# Tuning a helical minibinder against a HEPN domain protein

The target was a HEPN domain-containing protein from Bifidobacterium: MESVVESDVKRELEDKRRSLNELIETVDNFKNSGESDDAVENCLTRFLMLRACGYVEHVFRRSVCFYVERKAGVGVRELVDNARFARGLNPKRESIKEILKPLDSKLYDDFLKLLGDGDDLDSLVKSRNKIAHGGSDNCTKRRSIEQGKLAIKIGDWFLKNFFN

The starting binder was a minibinder of 87 residues: MSEEERRRLEEMLAEFLSAYEEYVAGIRLFKEAAPAKMRYLRRAIEEGDENALKTARAILKFMREIVELAEEAEEAIEAIEEALRRE

Structure prediction before any mutation:
């Protein structure tokens, strides 16, 4: 029987997934009617980058916590404590490696295949940090949509492999 | 304080920080765009353009979602305070 905790976490993640997809569609369908609309488009574009990165962080954290609750041992518990202490607020490639590889190297290798050789995930994290701190960024409409879709792809991988 | 209680407090603190940071960033973005958003909403209403109205409703929904992050942060604070009282 699937636990109530597992069912609640799945529902939470699916709601966040739905909300992120709604934001992607809003940005993609936004019709800019002139310079007065530039500020609205820029706001939605940057918000999409924030939400995309936040979604990856959330799915990563919830997946690891759920895994630990089911399979907690002394070594697994120590790994999770380190990840929680470090907060894992930046879901960059190295942060995910530090947690996934010791947990299950086969899953980590599969995750690497999902990401490929590029640095799109780390670029998303960098862009989110610039936006969050008010820094200058080169966030474009097309880029934000691509990053939102990447976040969905990563989230679906975690859902399939940790909650299936 | 037990090890389990310490771990739970650390999780609550992480939830608070995550919700708070996203709230601050979201509020900043929407505050910067506030005059333009109000003009966009007003124009969508006046013109009755169905696509513009759909976008306007989405913008309001996203603003509500940002406000909900403040509620999440407050809930985390309350949970931390309750845990500390038990000590």
């Amino acid at each position: 029987m699937e636990s109530v905790v597992e069912s609640d976490v799945k529902r939470e993640l699916e709601d966040k997934r739905r909300s992120l997809n709604e934001l992607i569609e809003t940005v993609d369908n936004f019709k800019n009617s002139g310079e007065s609309d530039d500020a609205v488009e820029n706001c939605l574009t940057r918000f999409l980058m924030l939400r995309a990165c936040g979604y990856v962080e959330h799915v990563f954290r919830r997946s690891v916590c759920f895994y630990v609750e089911r399979k907690a041992g002394v070594g697994v518990r120590e790994l999770v404590d380190n990840a929680r202490f470090a907060r894992g607020l930046n879901p960059k490639r190295e942060s995910i490696k530090e947690i996934l590889k010791p947990l299950d190297s086969k899953l980590y290798d599969d995750f690497l295949k999902l990401l490929g050789d590029g640095d799109d995930l780390d670029s998303l994290v960098k862009s989110r940090n610039k936006i969050a701190h008010g820094g200058s960024d080169n966030c474009t409409k097309r880029r934000s949509i691509e990053q939102g879709k990447l976040a969905i792809k990563i989230g679906d991988w975690f859902l399939k492999n940790f909650f299936n | 304080m037990s090890e389990e209680e310490r771990r739970r407090l650390e999780e609550m603190l992480a939830e608070f920080l995550s919700a708070y940071e996203e709230y601050v960033a979201g509020i900043r973005l929407f505050k910067e765009a506030a005059p333009a958003k109000m003009r966009y909403l007003r124009r969508a209403i006046e013109e009755g353009d169905e696509n513009a109205l759909k976008t306007a409703r989405a913008i309001l929904k996203f603003m509500r979602e940002i406000v909900e992050l403040a509620e999440e942060a407050e809930e985390a604070i309350e949970a931390i305070e309750e845990a500390l009282r038990r000590e």

The site was mostly helical. Target residues C43, L44, F47 and L50 formed a hydrophobic patch bordered by R46 and R51, with F30 on a nearby loop and a charged stretch that included R61, D81 and R84. The binder's first helix ran from that stretch to the patch, while its second and third helices both reached target F30.

All structures and binding outcomes here are a computer model's predictions, not measurements. Each design was made from, and compared with, the best one so far, called the incumbent.

## 1. I59→H

The predicted effect of I59→H on affinity was detrimental. On the binder's third helix, isoleucine had only grazed target V40 and L44, whereas histidine rested against both. The closer contact did not pay, perhaps because a polar ring is a poor partner for aliphatic side chains.

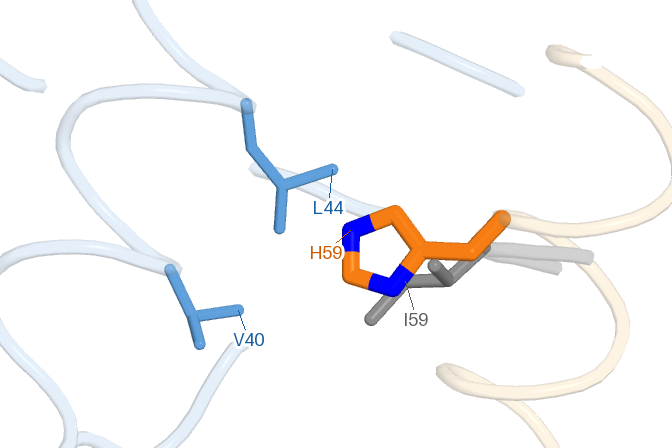
I59→H beside target V40 and L44, with the old side chain in gray, the new one in orange and target residues in blue. Throughout, dashed lines are the polar contacts of just the one model drawn; some don't hold up in repeat predictions, and the text doesn't count them.

## 2. E21→D and R28→E

With E21→D and R28→E, predicted engagement of the target waned sharply. On the binder's first helix, E21 had made no lasting contact, but R28 had hydrogen-bonded to the backbone of target A132. Glutamate cannot donate such a bond, which may have mattered, though the variant could not be placed reliably and neither substitution was tested alone.

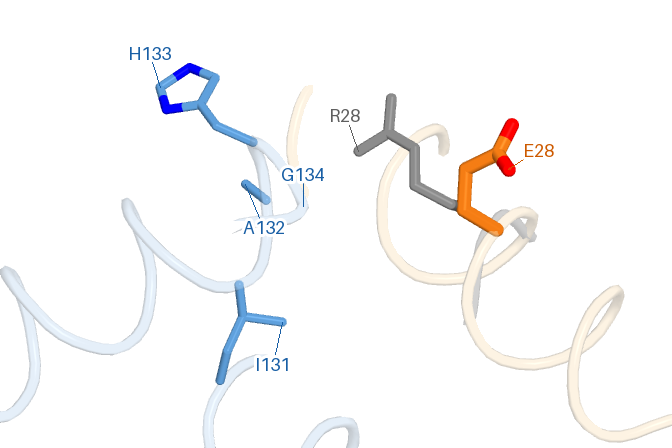
R28→E shown with target I131, A132, H133 and G134.

## 3. T55→N

The T55→N variant gained predicted affinity and became the incumbent. Threonine, on the third helix, had leaned on target F30. Asparagine kept that contact and also reached target K31, hydrogen-bonding to its backbone. An amide plausibly suits a loop with backbone groups to spare.

The whole binder also shifted, which may have contributed. Its E11 and E32 formed salt bridges with target R62 and R46 respectively, while its R43 let go of target D37.

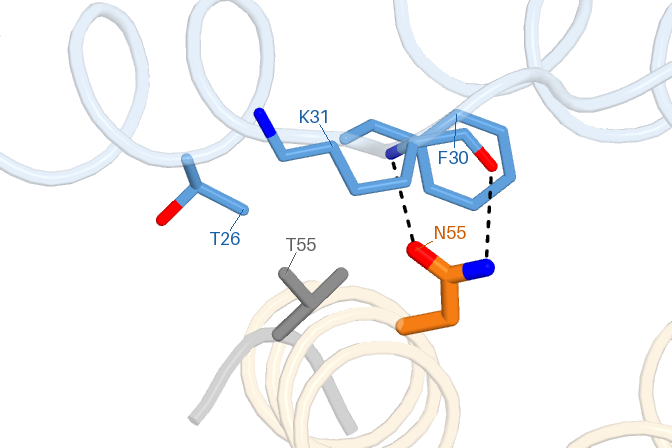
T55→N beside target T26, F30 and K31.

## 4. E32→Y, N55→F and I66→Y

Put simply, E32→Y, N55→F and I66→Y made the modelled binder stick far less tightly. In a shifted pose, binder loop residue 32 lost its salt bridge to target R46, and third-helix residue 66 left target F47. Phenylalanine at 55 gave up target F30 and the K31 hydrogen bond to lie against target V40 and L44. Any of these losses could have hurt.

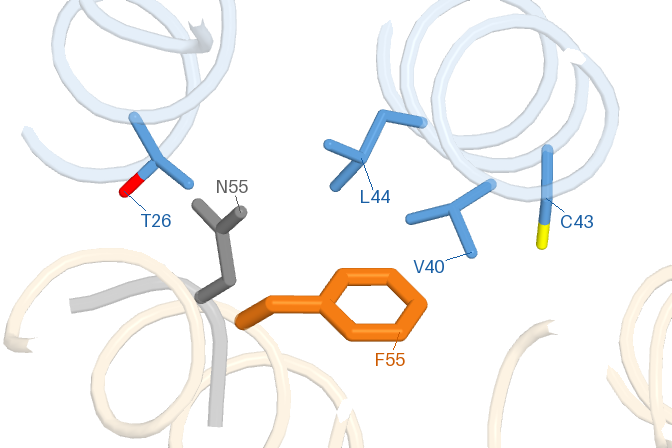
N55→F near target T26, V40, C43 and L44, with the old binder laid onto the new pose.

## 5. E4→R and A14→L

Assessing E4→R with A14→L suggested better predicted binding, and both first-helix substitutions were carried forward. Binder residue 4 stayed peripheral, brushing target E69 instead of R77. Leucine at 14 settled against target R61 and F85, which alanine had hardly reached, and binder R7 gained a salt bridge to target E69. Leucine may have filled a gap, but the credit belongs to the pair.

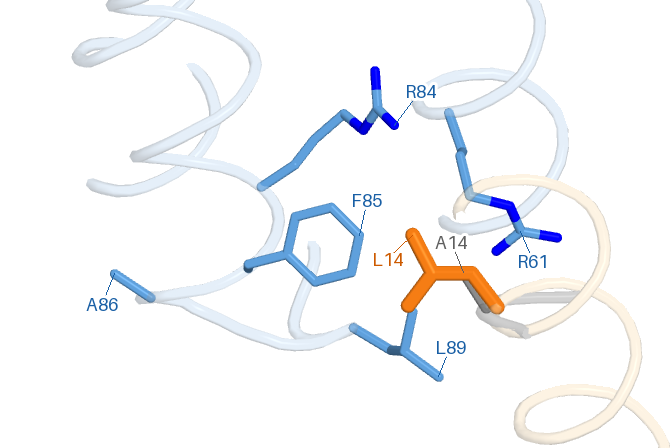
A14→L among target R61, R84, F85, A86 and L89.

## 6. F62→W and I66→V

The expected effect of F62→W with I66→V on affinity was strongly detrimental. Both third-helix positions kept their partners: target C43, L44 and F47 for residue 62, and target F47 for residue 66. Elsewhere, binder E65 came close to the similarly charged target E22. With one side chain growing and its neighbour shrinking, this design alone could not locate the problem.

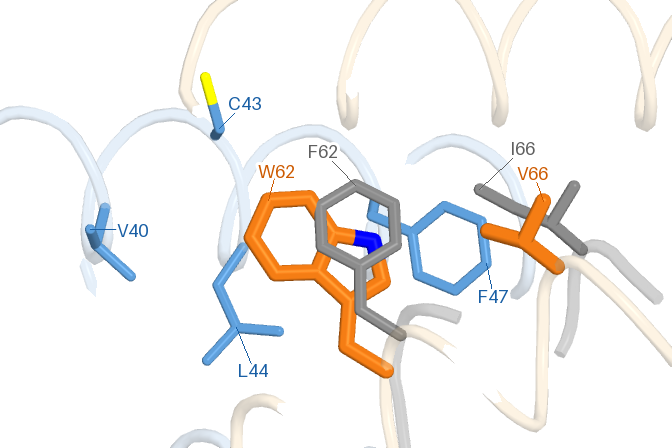
F62→W and I66→V beside target V40, C43, L44 and F47.

## 7. F62→W

With F62→W alone, modelled engagement again waned steeply, so tryptophan was enough to cause a large loss. Like phenylalanine, it sat against target C43, L44 and F47. In both tryptophan designs, however, binder K37 left target C43 and binder K61 left target L23. The larger ring may have disturbed the fit around it.

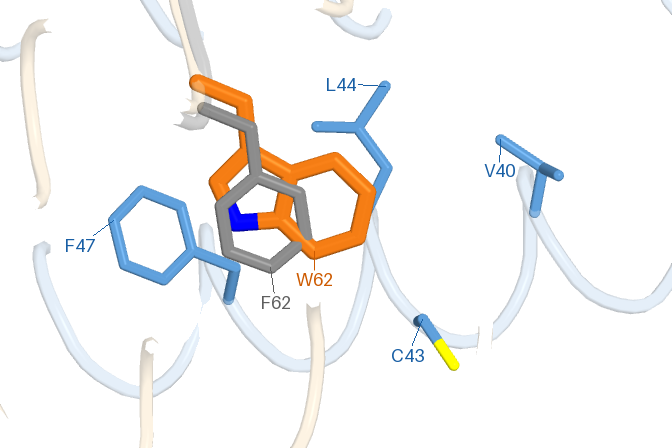
F62→W beside target V40, C43, L44 and F47.

## 8. R7→A

The R7→A variant lost a great deal of predicted affinity. Near the start of the first helix, arginine had formed salt bridges with target E69 and D81, despite the nearby positive charge of target R77. Alanine held no stable contact. The long, charged side chain probably helped tether this end of the helix.

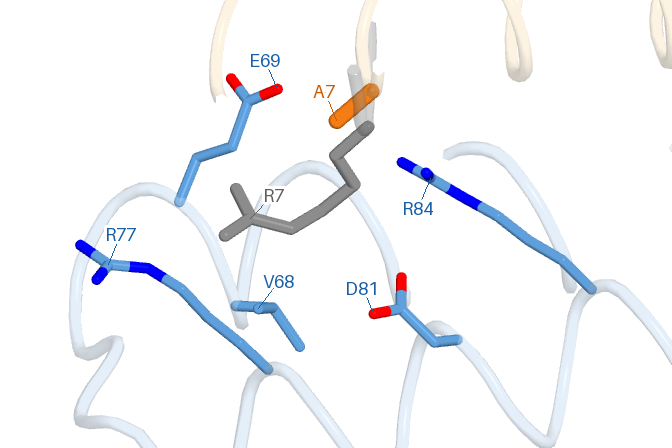
R7→A near target V68, E69, R77, D81 and R84.

## 9. E10→I and A58→N

In short, E10→I and A58→N were predicted to make the binder hold on much less tightly. First-helix residue 10 lost its contact with target F85, as did binder L14. On the third helix, residue 58 traded packing against target L44 for a hydrogen bond to target T26. That bond apparently could not offset the losses, which included the salt bridge from binder E32 to target R46.

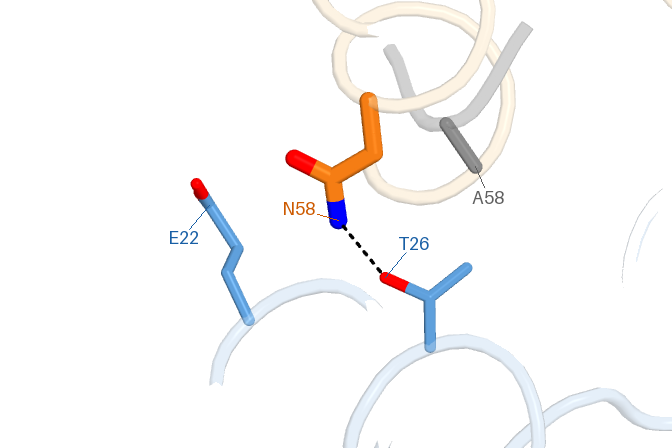
A58→N near target E22 and T26, with the old binder laid onto the new pose.

## 10. L14→N, Y40→F and A58→Y

Modelling L14→N, Y40→F and A58→Y suggested much poorer binding. Asparagine at 14 kept target R61 but lost F85. On the second helix, removing the hydroxyl of binder Y40 ended its hydrogen bond to target D37, and the ring left target F30, retaining only V40. Tyrosine at 58 met target T26 instead of L44. Each substitution sacrificed something, so none could be singled out.

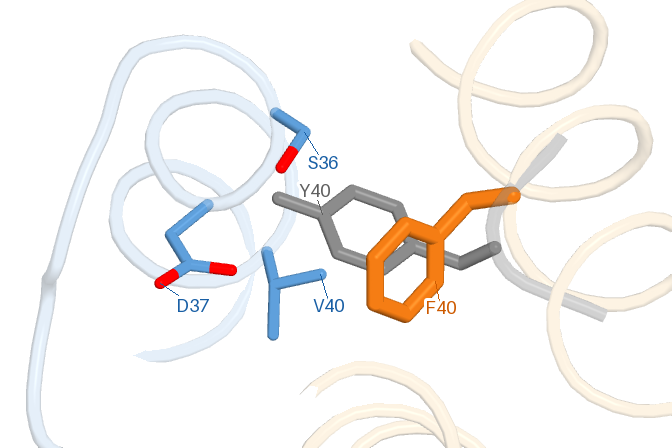
Y40→F near target S36, D37 and V40, with the old binder laid onto the new pose.

## 11. L29→F and L69→A

The computed effect of L29→F and L69→A on affinity was severely detrimental. On the first helix, phenylalanine kept leucine's contacts with target R46, F47 and I131 and added C43 and L50, while binder A25 lost target L50. On the third helix, alanine at 69 no longer reached target R51. Crowding at one position, a gap at the other, or both could be responsible.

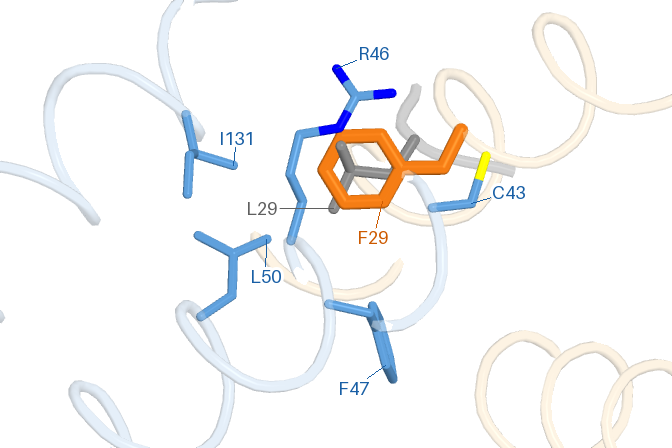
L29→F among target C43, R46, F47, L50 and I131.

## 12. E15→I and G26→A

With E15→I and G26→A, both on the first helix, predicted engagement fell a long way. Binder E15 had hydrogen-bonded to target H58 and formed salt bridges with target R61 and R62, whereas isoleucine merely skimmed R61. Alanine at 26 pressed on target F47, which glycine had scarcely touched, and binder I66 lost its own contact with that ring. Lost charge pairing is a likely cause, though the added methyl may also have intruded.

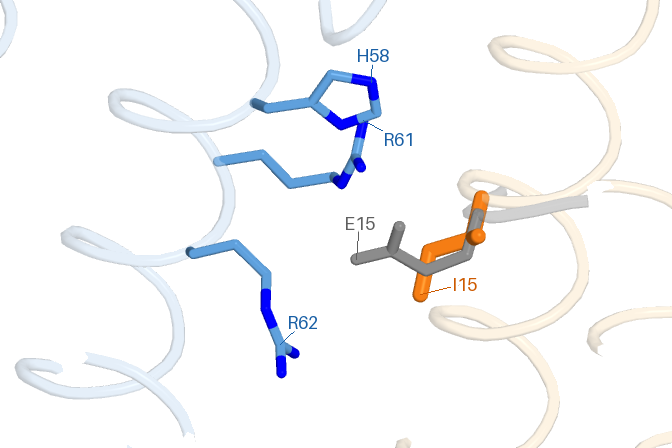
E15→I beside target H58, R61 and R62.

## 13. A33→S and E68→Q

The variant carrying A33→S and E68→Q lost predicted affinity. Binder loop residue 33 only brushed target A39 before and after, and third-helix residue 68 lost a faint contact with target S19. These small changes do not readily explain the result, although binder K37 and Y40 also slipped off target V40 and F30 respectively.

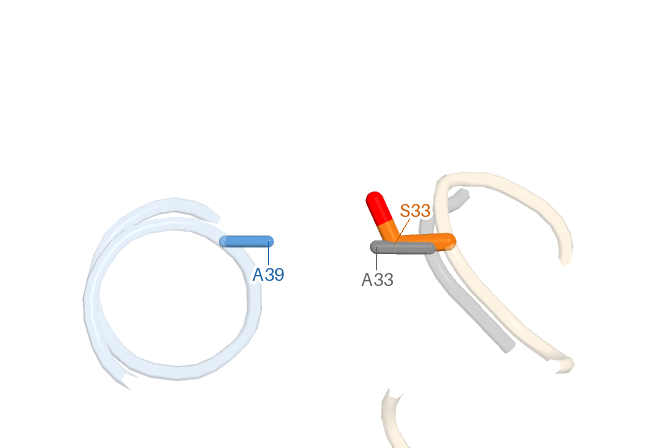
A33→S beside target A39.

## 14. E15→L and A36→W

Put plainly, E15→L and A36→W gave the binder a far looser predicted grip. Tryptophan, on the second helix, lay against target S36 and A39, where alanine had only grazed V40. Leucine at 15 made glancing contact with target H58 and R61 in place of glutamate's hydrogen bond and salt bridges. As in design 12, this suggested that the basic cluster prefers an acidic partner, but neither design isolated position 15.

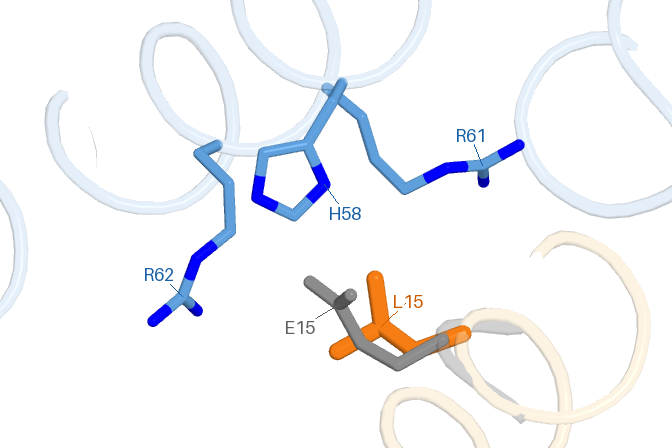
E15→L beside target H58, R61 and R62.

## 15. E10→I, L53→M and E78→R

Evaluating E10→I, L53→M and E78→R pointed to much poorer predicted binding. This time isoleucine at 10 stayed on target F85, and third-helix residues 53 and 78 had no lasting target contact in either form. The substituted residues' contacts leave the drop unexplained. It may have been indirect, since binder L14, K37 and Y40 lost target F85, V40 and F30 respectively.

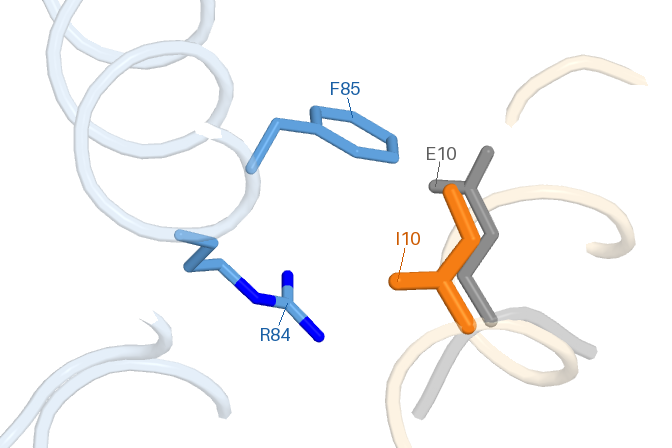
E10→I beside target R84 and F85.

## 16. E22→Q, Y40→I and E65→Q

The predicted effect of E22→Q, Y40→I and E65→Q on affinity was beneficial, and this design became the incumbent. Binder E22 and E65, on the first and third helices, had formed salt bridges with target R51, and both glutamines hydrogen-bonded to it instead. Binder Q22 also met target L50. Binder Q65 kept glutamate's contacts with target S19 and F47, adding target L23 and a bond to the S19 backbone.

Isoleucine at 40 retained target F30 and V40 but gave up D37. Neutral amides are cheaper to bury than carboxylates, which may have helped beside the hydrophobic patch, though the three substitutions were only tested together.

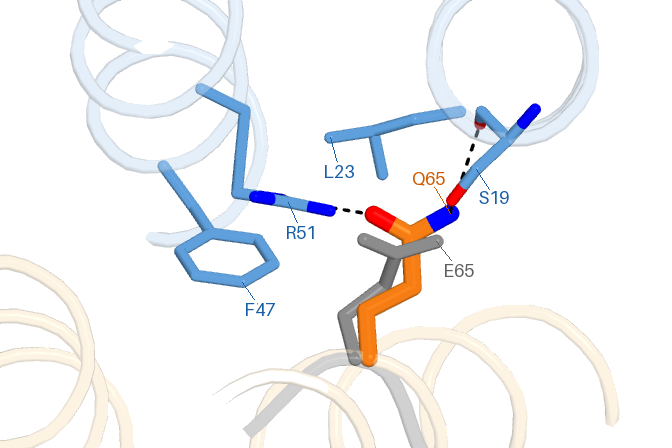
E65→Q among target S19, L23, F47 and R51.

## 17. R39→A

With R39→A, predicted engagement persisted essentially unchanged, and the incumbent stayed. This second-helix arginine had only grazed target S36, and alanine made no lasting contact, so there was probably little to lose.

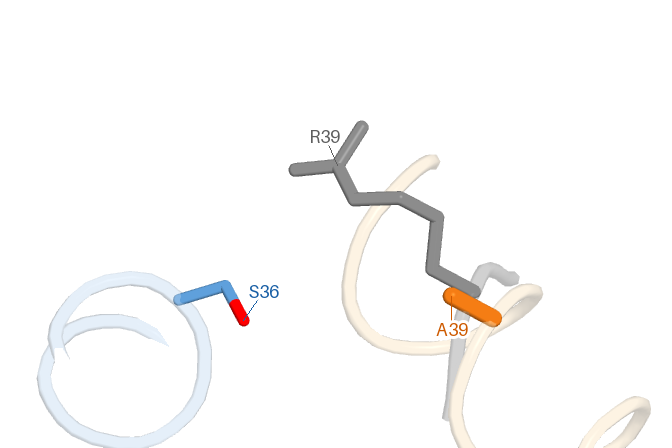
R39→A beside target S36.

## What this target wants from a binder

The best design overall was design 16: MSERERRRLEEMLLEFLSAYEQYVAGIRLFKEAAPAKMRILRRAIEEGDENALKNARAILKFMRQIVELAEEAEEAIEAIEEALRRE

It carried E4→R, A14→L, E22→Q, Y40→I, T55→N and E65→Q. Its predicted binding was far better than the starting binder's, and its interface was modelled with confidence.

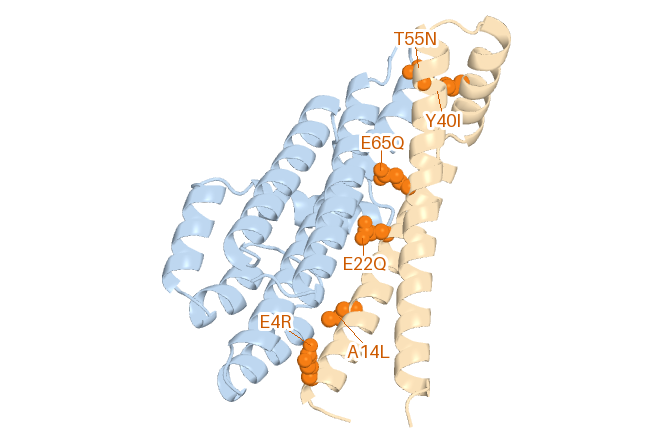
The final complex, with the target in pale blue, the binder in pale orange and side chains that differ from the start as orange spheres.

The predictions favored hydrophobic side chains of the appropriate size around target F47, supplied by binder L29, F62, I66 and L69. Phenylalanine was clearly preferred to tryptophan at 62, and isoleucine to histidine at nearby 59. Designs that resized 29, 66 or 69 also fared badly, though always with more than one substitution.

Around that core, the predictions favored amides. Asparagine at binder position 55, bonding to the target's K31 backbone, was the only substitution shown to help alone. Glutamines at 22 and 65, facing target R51, were favored together with isoleucine at 40. Along the first helix, the predictions favored arginine over alanine at 7, leucine at 14 in company with arginine at 4, and probably glutamate at 15.

The changes to avoid were extra bulk at the core and, it appeared, nonpolar replacements for the residues facing the target's charged stretch. New contacts alone were a poor guide, since several designs added them and still lost predicted affinity.